The surface this antibody Fv covers is a mostly helical face of a DUF1090 domain-containing protein from Gammaproteobacteria, where a leucine and a tyrosine lie among lysines and glutamates. All structures and outcomes here came from computation, and none was measured in the lab.

Target: MKMLKTIVLSSLVALSMGAFSTAAMAEASEGRISYAPADAIDMMIGELKKAKLAAYEGKSGDEVYKLCKQAMDYGKDVNANDVVDRERSRANEHIKKARGMAKKNEMKGIEEHLNAAIKKLEEMKGLI

Starting Fv: VH: EVTLKESGPALVKPTQTLTLTCTFSGFPYSIKDDGIGWIRQPPGKALEWLANIDWDDDMEYNPSLKNRLTISKDTSKNQVVLTMTNMDPVDTATYYCARSFDGLFFVWGQGTMVTVSS VL: DIQMTQSPSSLSASVGDRVTITCLASEDIGQSLAWYQQKPGKAPKLLIYAAGQLRSGVPSRFSGSGSGTDYTLTISSLQPEDFATYYCQQIWTEPPTFGGGTKVEIK

Folding the sequences together gives this model.
């Protein structure tokens, strides 16, 4: 119950928003796309949800690592205000822990860090 | 690996209550977001989700069937039980249990056909 | 409830063909879409989640794409073991709902 409700009903743009909007920001140099902060948060959540599923179904630590790294890369555009900056750093600490675990192929417990990061990011959208 | 098997009656009369048991081996509740869901498929038709129960006993029901369904688990027996009241011939279907995670169904039982007729 | 419309309902194809199956959601589902394969008399098997993420062990000839309401499953070179019925599933909102299926038959 909480699994479906939490994931499916948690926000207006909930479960996976990874590629749904690239029109919010001007394109950055060398192929890097800059996103508005709210869109960047959605892209982060999307990549972390992919990482969670990949870890659950037994994909390699390298694949989970790449998804976590991509989430952190999207996080570079999250810069709306001082409160958001602090919460982004806290979310990033969880993503870094999950990324480090994935690099060592230590998947037990990685979901807890991914869930904590997603929860923090969903809360941050309310602060923008 | 995790395996699941459905058991219950093959034939049920209209108005009776159907009870299905999903027996699993392995560790479908090894992670907090793990769960067991029930899905049915009428002959030649699409899949329909019925209910889900996860590790911490959170239960979800298809709203269109909520007043007819009860899901429970007994982890000491490695079982999840689905009860569906007031059966009707339109409920004739193959019933599956499946290991669920984030609303996805990763491992399925073989299914059990339930026919509802007088 | 979110309605999932698959097209076509069936198709005939030869080994080696490129096959594309479409799934249309009644509202934006944020890439919260999965694809399942079902062979006659068997339970479904999850192939793809999050619109384009291939489950471990699924051959690379399978791919998924799409966003918003429009999603596709593509088989780049159809193999004999790919003749089956394919279902999409949204998990954006409760209840999770499935498409009506697309039956892929040998020509």
């Amino acid at each position: 119950m909480k699994m479906l409700k939490t994931i499916v009903l948690s926000s207006l743009v909930a479960l996976s928003m990874g590629a749904f909007s690239t029109a919010a920001m001007a394109e950055a140099s060398e192929g890097r796309i800059s996103y508005a902060p709210a869109d960047a948060i959605d892209m982060m959540i999307g990549e972390l949800k992919k990482a969670k599923l990949a870890a659950y179904e037994g994909k390699s630590g390298d694949e989970v690592y790449k998804l976590c790294k991509q989430a952190m890369d999207y996080g570079k555009d999250v810069n709306a205000n001082d409160v958001v900056d602090r919460e982004r750093s806290r979310a990033n600490e969880h993503i870094k822990k999950a990324r480090g675990m994935a690099k060592k192929n230590e998947m037990k417990g990685i979901e807890e860090h991914l869930n904590a990061a997603i929860k923090k990011l969903e809360e941050m959208k309310g602060l923008i | 690996e995790v395996t699941l098997k459905e058991s219950g009656p093959a034939l049920v009369k209209p108005t009776q209550t159907l009870t299905l048991t999903c027996t699993f081996s392995g560790f479908p509740y090894s992670i907090k977001d793990d769960g067991i869901g029930w899905i049915r498929q009428p002959p030649g038709k699409a899949l329909e989700w019925l209910a889900n129960i996860d590790w911490d006993d959170d239960m979800e029901y298809n709203p269109s069937l909520k007043n007819r369904l009860t899901i429970s688990k007994d982890t000491s027996k490695n079982q999840v039980v689905l009860t569906m009241t007031n059966m009707d011939p339109v409920d004739t279907a193959t019933y599956y249990c499946a290991r669920s995670f984030d609303g996805l169904f990763f491992v399925w039982g073989q299914g059990t056909m339930v026919t509802v007729s007088s | 409830d979110i309605q999932m419309t698959q097209s076509p309902s069936s198709l005939s194809a030869s080994v080696g063909d490129r096959v594309t199956i479409t799934c249309l959601a009644s509202e934006d589902i944020g890439q919260s879409l999965a694809w399942y394969q079902q062979k006659p008399g068997k339970a479904p098997k999850l192939l793809i989640y999050a619109a384009g993420q291939l489950r471990s062990g699924v051959p690379s000839r399978f791919s998924g794409s799409g966003s918003g309401t429009d999603y596709t499953l593509t088989i780049s070179s159809l193999q004999p073991e790919d003749f089956a019925t394919y279902y999409c599933q949204q998990i954006w909102t409760e209840p999770p709902t499935f498409g009506g299926g697309t039956k892929v038959e040998i020509k």

Numbering runs sequentially along each chain, without an antibody scheme. Binder residues are marked heavy or light, and the rest belong to the target.

In the starting model, heavy F101, L104 and F106 of CDR-H3 gathered around target L53, and both phenylalanines also lay against target Y56. That tyrosine hydrogen-bonded with heavy D34 and R99. Heavy D33 and D102 formed salt bridges with target K52, while light Y49 and S56 engaged target E57.

The first design, light E94→Y in CDR-L3, gave a large predicted loss. Neither the glutamate nor the tyrosine held a steady contact with the target, so direct contacts don't explain it. The binder did shift, and exchanging a charge for a bulky ring may have affected the fit indirectly. The starting Fv remained the running best.

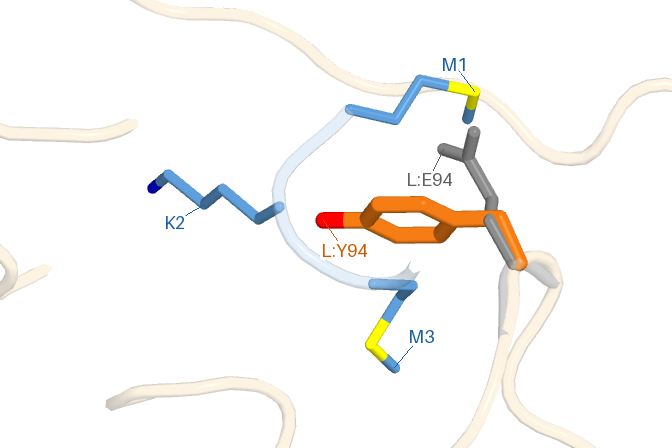
Light E94→Y with target M1, K2 and M3, the old binder laid onto the new pose, showing the old side chain in gray, the new one in orange and target residues in blue. In every panel, a dashed line is a polar contact in that particular model; only those that persist from model to model count as bonds in the text.

Light S56→N in CDR-L2 left predicted binding about level. The serine had hydrogen-bonded to target E57 through both backbone and side chain. In a shifted pose, asparagine kept the backbone bond, rested against target E57 and K59, and bonded to the backbone of target G58. This looks like an even trade between polar side chains, and the edit was not kept.

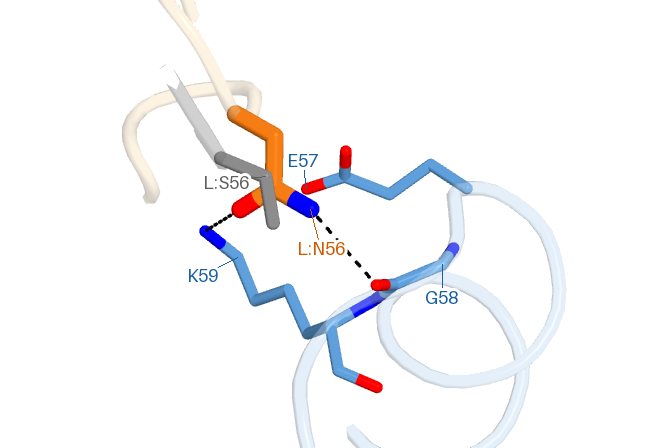
Light S56→N with target E57, G58 and K59.

A design combining heavy D58→I, heavy S100→T and light Y49→R was predicted to bind much more weakly. It could not be placed reliably on the target, so only the old contacts offer clues. Heavy D58 had merely grazed target M1, as heavy S100 had target Y56, whereas light Y49, a framework residue, lay against target L53 and E57 and hydrogen-bonded to the latter. Losing that ring is a plausible cause, although the edits were not separated. All were dropped.

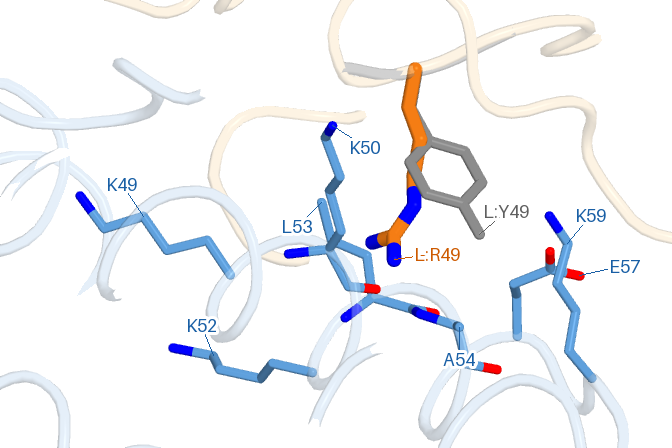
Light Y49→R laid onto the earlier pose, with target residues including L53, E57 and K59.

Heavy F101→R, made alone in CDR-H3, brought a large predicted loss. The phenylalanine had nestled among target K52, L53, Y56 and E111, and the arginine version had no dependable pose. Arginine might seem a good partner for target E111, but it probably covered the leucine and tyrosine poorly while bringing positive charge close to target K52. The phenylalanine stayed.

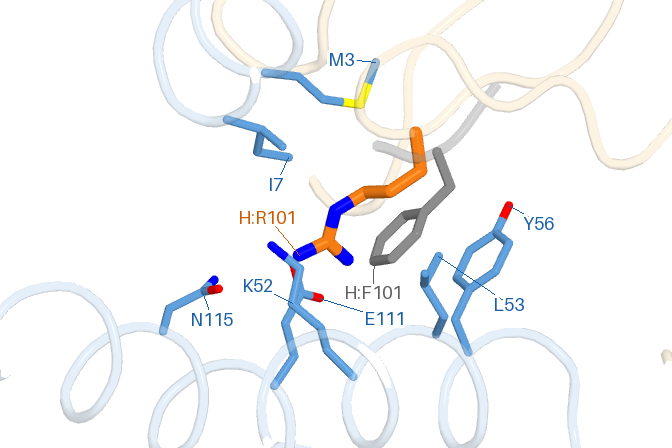
Heavy F101→R laid onto the earlier pose, with target residues including K52, L53, Y56 and E111.

With heavy D34→S, light S32→T and light L54→I together, predicted binding fell steeply, and the model settled on no trustworthy complex. Heavy D34 in CDR-H1 had touched and hydrogen-bonded to target Y56, which a shorter, neutral serine may not reach. Light S32 had no stable contact, and light L54 had bonded to target K59 through its backbone. Both light edits added branching next to the backbone, which can alter a loop, so the blame cannot be assigned. The start was still the running best.

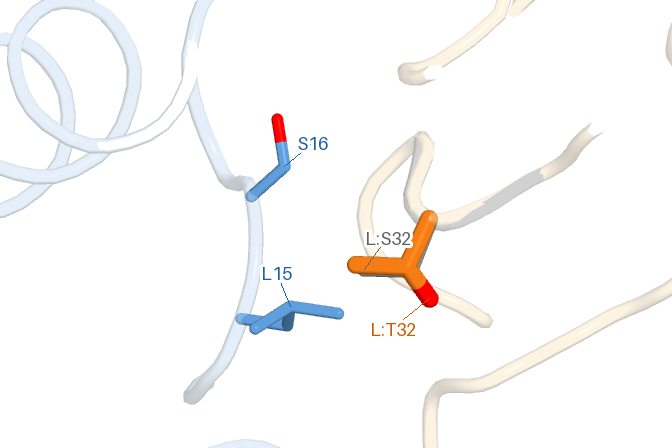
Light S32→T laid onto the earlier pose, with target L15 and S16.

The next design changed CDR-H1 with heavy K32→R, D33→L and D34→Y, for a large predicted loss, and was discarded. No reliable pose emerged. Heavy K32 had lacked a steady partner, but heavy D33 had paired with target K52 and heavy D34 with target Y56. Removing both carboxylates probably cost more than was saved by ending the repulsion between heavy D33 and target E111.

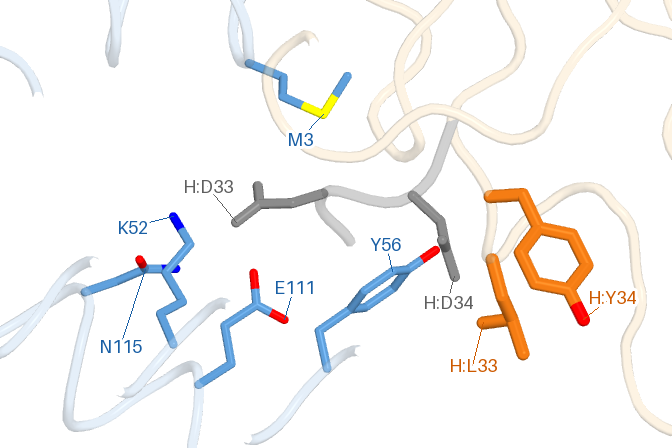
Heavy D33→L and D34→Y laid onto the earlier pose, with target residues including K52, Y56 and E111.

Heavy E60→Y, heavy D102→E and light I91→T together produced a predicted gain. In CDR-H2, heavy Y60 leaned on target K2, which the glutamate had only brushed. Heavy E102 kept the salt bridge to target K52 and, being one methylene longer, also reached target L53. Light T91 made a glancing contact with target I7. The pose moved and heavy D33 lost its bridge to target K52, but the added packing may have outweighed that. No single edit can take the credit, and all three entered the running best.

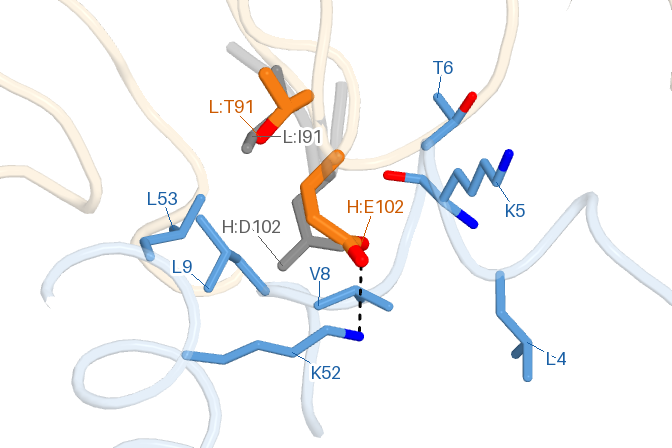
Heavy D102→E and light I91→T with target residues including L4, T6, K52 and L53.

On that background, heavy F101→M was predicted to bind far more weakly. Methionine still touched target K52, L53 and Y56, but no longer E111. As the binder shifted, heavy E102 picked up target M3 and L4, while heavy D34 let go of target Y56 and light Q53 of target K50. Hydrophobic character alone was apparently not enough, and a flat, rigid ring may hold the surrounding contacts in register. The edit was dropped.

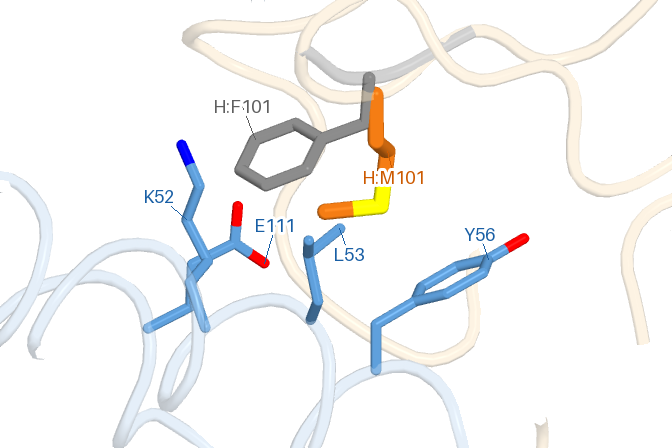
Heavy F101→M with target K52, L53, Y56 and E111, the old binder laid onto the new pose.

Heavy I31→F in CDR-H1 was predicted to bind more tightly and joined the running best. By this stage the isoleucine contacted only target Y56, whereas phenylalanine spread across target A55, Y56 and E111. In the adjusted pose, the backbone of heavy K32 bonded to target E111 and heavy E102 pressed against target K52, though heavy F101 lost touch with target E111. The larger ring seems to have covered surface that isoleucine left open.

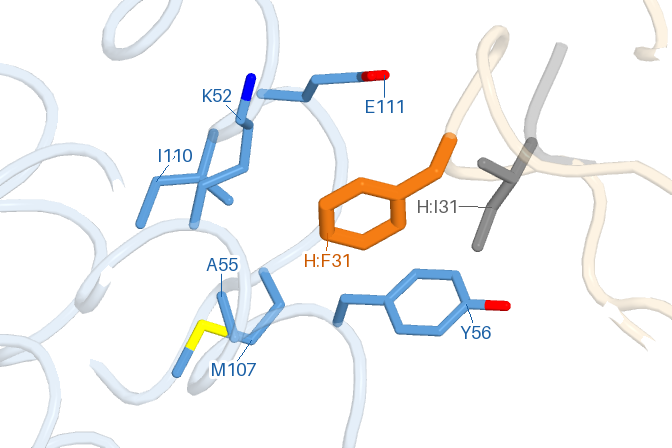
Heavy I31→F with target residues including A55, Y56 and E111.

Heavy F101→Y made little difference to predicted binding. Tyrosine preserved the ring's contacts with target K52, L53 and Y56 and added packing and a hydrogen bond to target E111, while heavy E102 lost its packing against target K52. Set beside arginine and methionine, this suggests that the aromatic ring was what mattered. A new hydrogen bond need not help, since its partners give up water to form it. The running best kept phenylalanine.

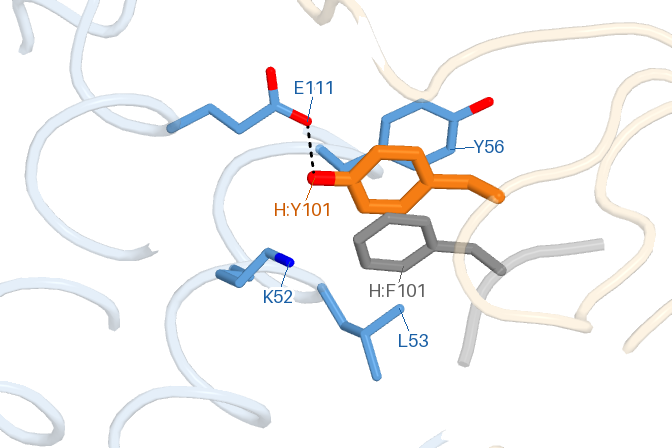
Heavy F101→Y with target K52, L53, Y56 and E111.

For heavy D56→T, heavy G103→N and light Q89→N, the prediction was essentially unchanged, and none was carried forward. Heavy D56 and G103 had only skimmed target K5 and M1, respectively, and none of the new side chains held a steady contact. The pose shifted so that heavy D33 engaged target K52, E111 and N115, while light W92 left target S10. Those changes may have offset each other.

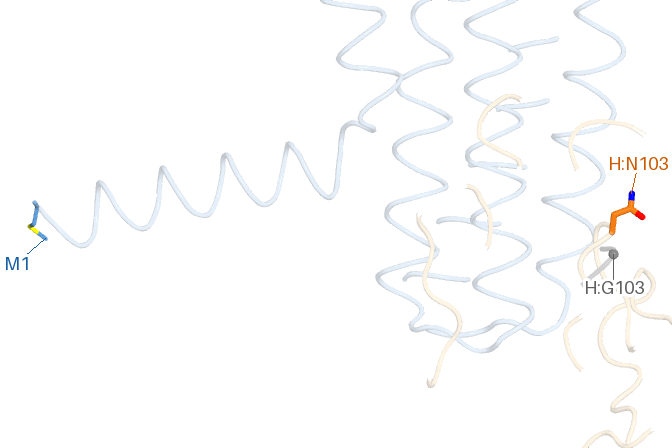
Heavy G103→N with target M1.

Combining heavy F101→R with light G30→A and light W92→M led to a large predicted loss, with no credible pose. Light G30 had been in faint contact with target V13, and light W92 had rested on target S10. The arginine is the natural suspect, since it had been damaging alone and again removed the ring from target K52, L53 and Y56, but the light edits may have contributed. The running best was unchanged.

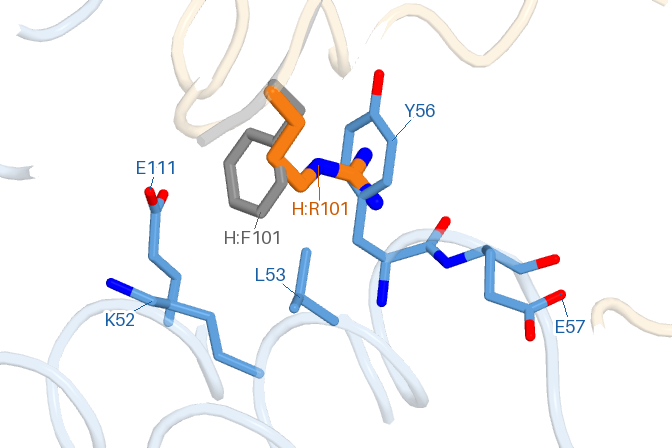
Heavy F101→R laid onto the earlier pose, with target K52, L53, Y56, E57 and E111.

Light G30→S in CDR-L1 yielded a predicted gain and was kept. The serine only brushed target D42 and G46, where glycine had brushed target V13, so its own contacts explain little. The binder repositioned, and heavy D33 regained its salt bridge to target K52, lay against E111 and hydrogen-bonded to N115. In exchange, light Y49 and L54 lost their hydrogen bonds to target E57 and K59, and light Q53 left target K50. Serine is less flexible than glycine and may have favored this placement by restraining the loop.

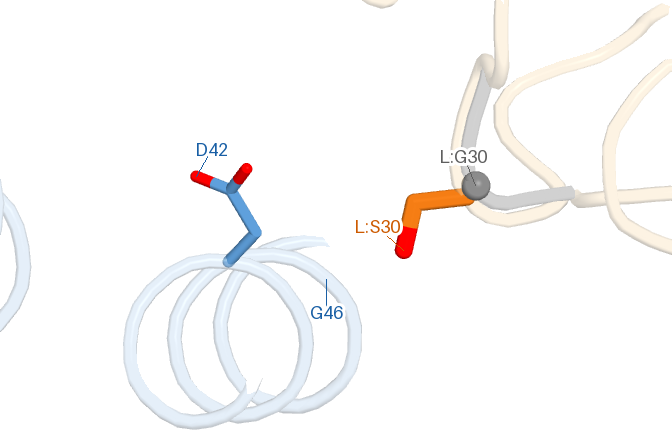
Light G30→S with target D42 and G46, the old binder laid onto the new pose.

A design with heavy S30→Y, heavy K32→T and light W92→Y was predicted to bind more weakly. In the running best, light W92 now lay against target L4, D42, I45, G46 and K49, with a backbone-to-backbone bond to L4. Tyrosine held none of these. Heavy Y30 reached target K108, heavy T32 kept the backbone bond to target E111, and light Y49 recovered its bond to target E57. However, the shifted pose broke the bonds from heavy D33 to target K52 and N115 and from heavy Y60 to target M1. Losing the broad indole is a likely cause, though it was not tested alone. The edits were dropped.

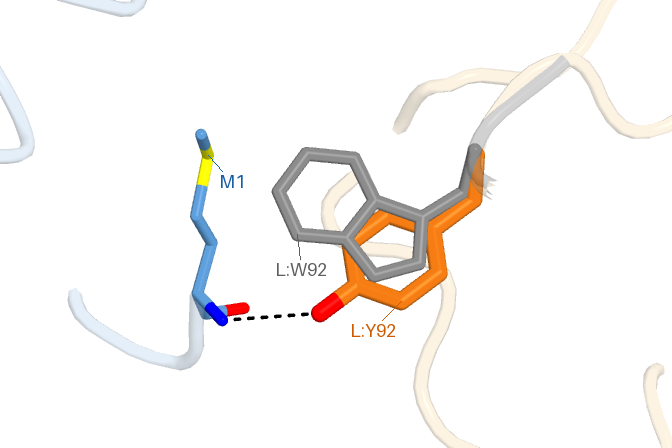
Light W92→Y with target M1, the old binder laid onto the new pose.

Light T93→S in CDR-L3 resulted in a predicted loss and was not kept. Threonine had only grazed target M3, L4 and T6, and serine made no lasting contact. Elsewhere, light W92 lost its backbone bond to target L4, heavy W49 its contact with target M1, and heavy D58 its salt bridge to target K2. Threonine's branched side chain may have helped shape the loop that received the target's N-terminus.

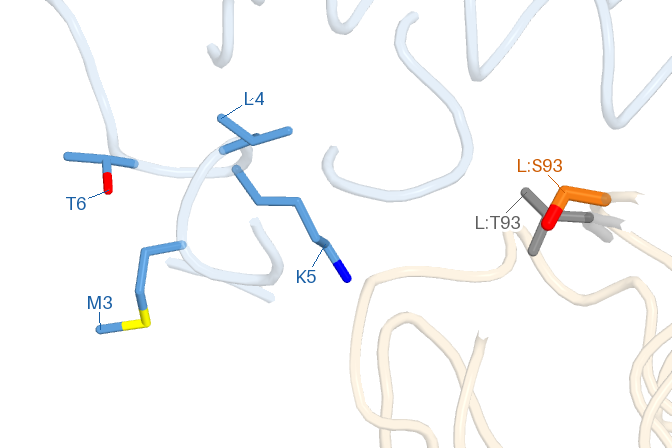
Light T93→S with target M3, L4, K5 and T6.

The best design overall carried heavy I31→F, E60→Y and D102→E with light G30→S and I91→T. It was predicted to bind far more tightly than the start, with a confidently modelled interface.

Final Fv: VH: EVTLKESGPALVKPTQTLTLTCTFSGFPYSFKDDGIGWIRQPPGKALEWLANIDWDDDMYYNPSLKNRLTISKDTSKNQVVLTMTNMDPVDTATYYCARSFEGLFFVWGQGTMVTVSS VL: DIQMTQSPSSLSASVGDRVTITCLASEDISQSLAWYQQKPGKAPKLLIYAAGQLRSGVPSRFSGSGSGTDYTLTISSLQPEDFATYYCQQTWTEPPTFGGGTKVEIK

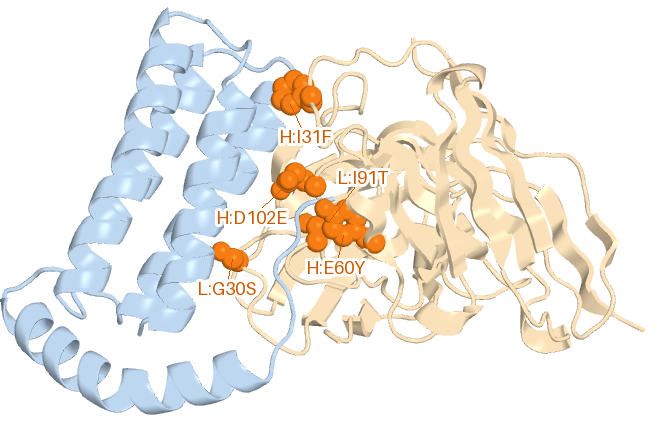
The whole final complex, with the target in pale blue, the binder in pale orange and side chains that differ from the start as orange spheres.

Against this target, the predictions favor hydrophobic, largely aromatic cover over target L53 and Y56. That means phenylalanine or tyrosine at heavy 101 and phenylalanine at heavy 31, alongside heavy L104, heavy F106 and light Y49. Around that core they favor acidic side chains: heavy D34 for the hydroxyl of target Y56, heavy D33 for target K52, and heavy E102 for target K49 and K52.

A second patch formed in the later models, with light W92 spanning target L4 and the helix from D42 to K49, and heavy Y60 meeting target M1. It depended on the pose and deserves more caution, but the predictions favor keeping those large rings, along with serine at light 30 and threonine at light 93. They argue against arginine or methionine at heavy 101 and tyrosine at light 94. Less directly, because the edits came in groups, they argue against removing the CDR-H1 aspartates or the ring of light Y49.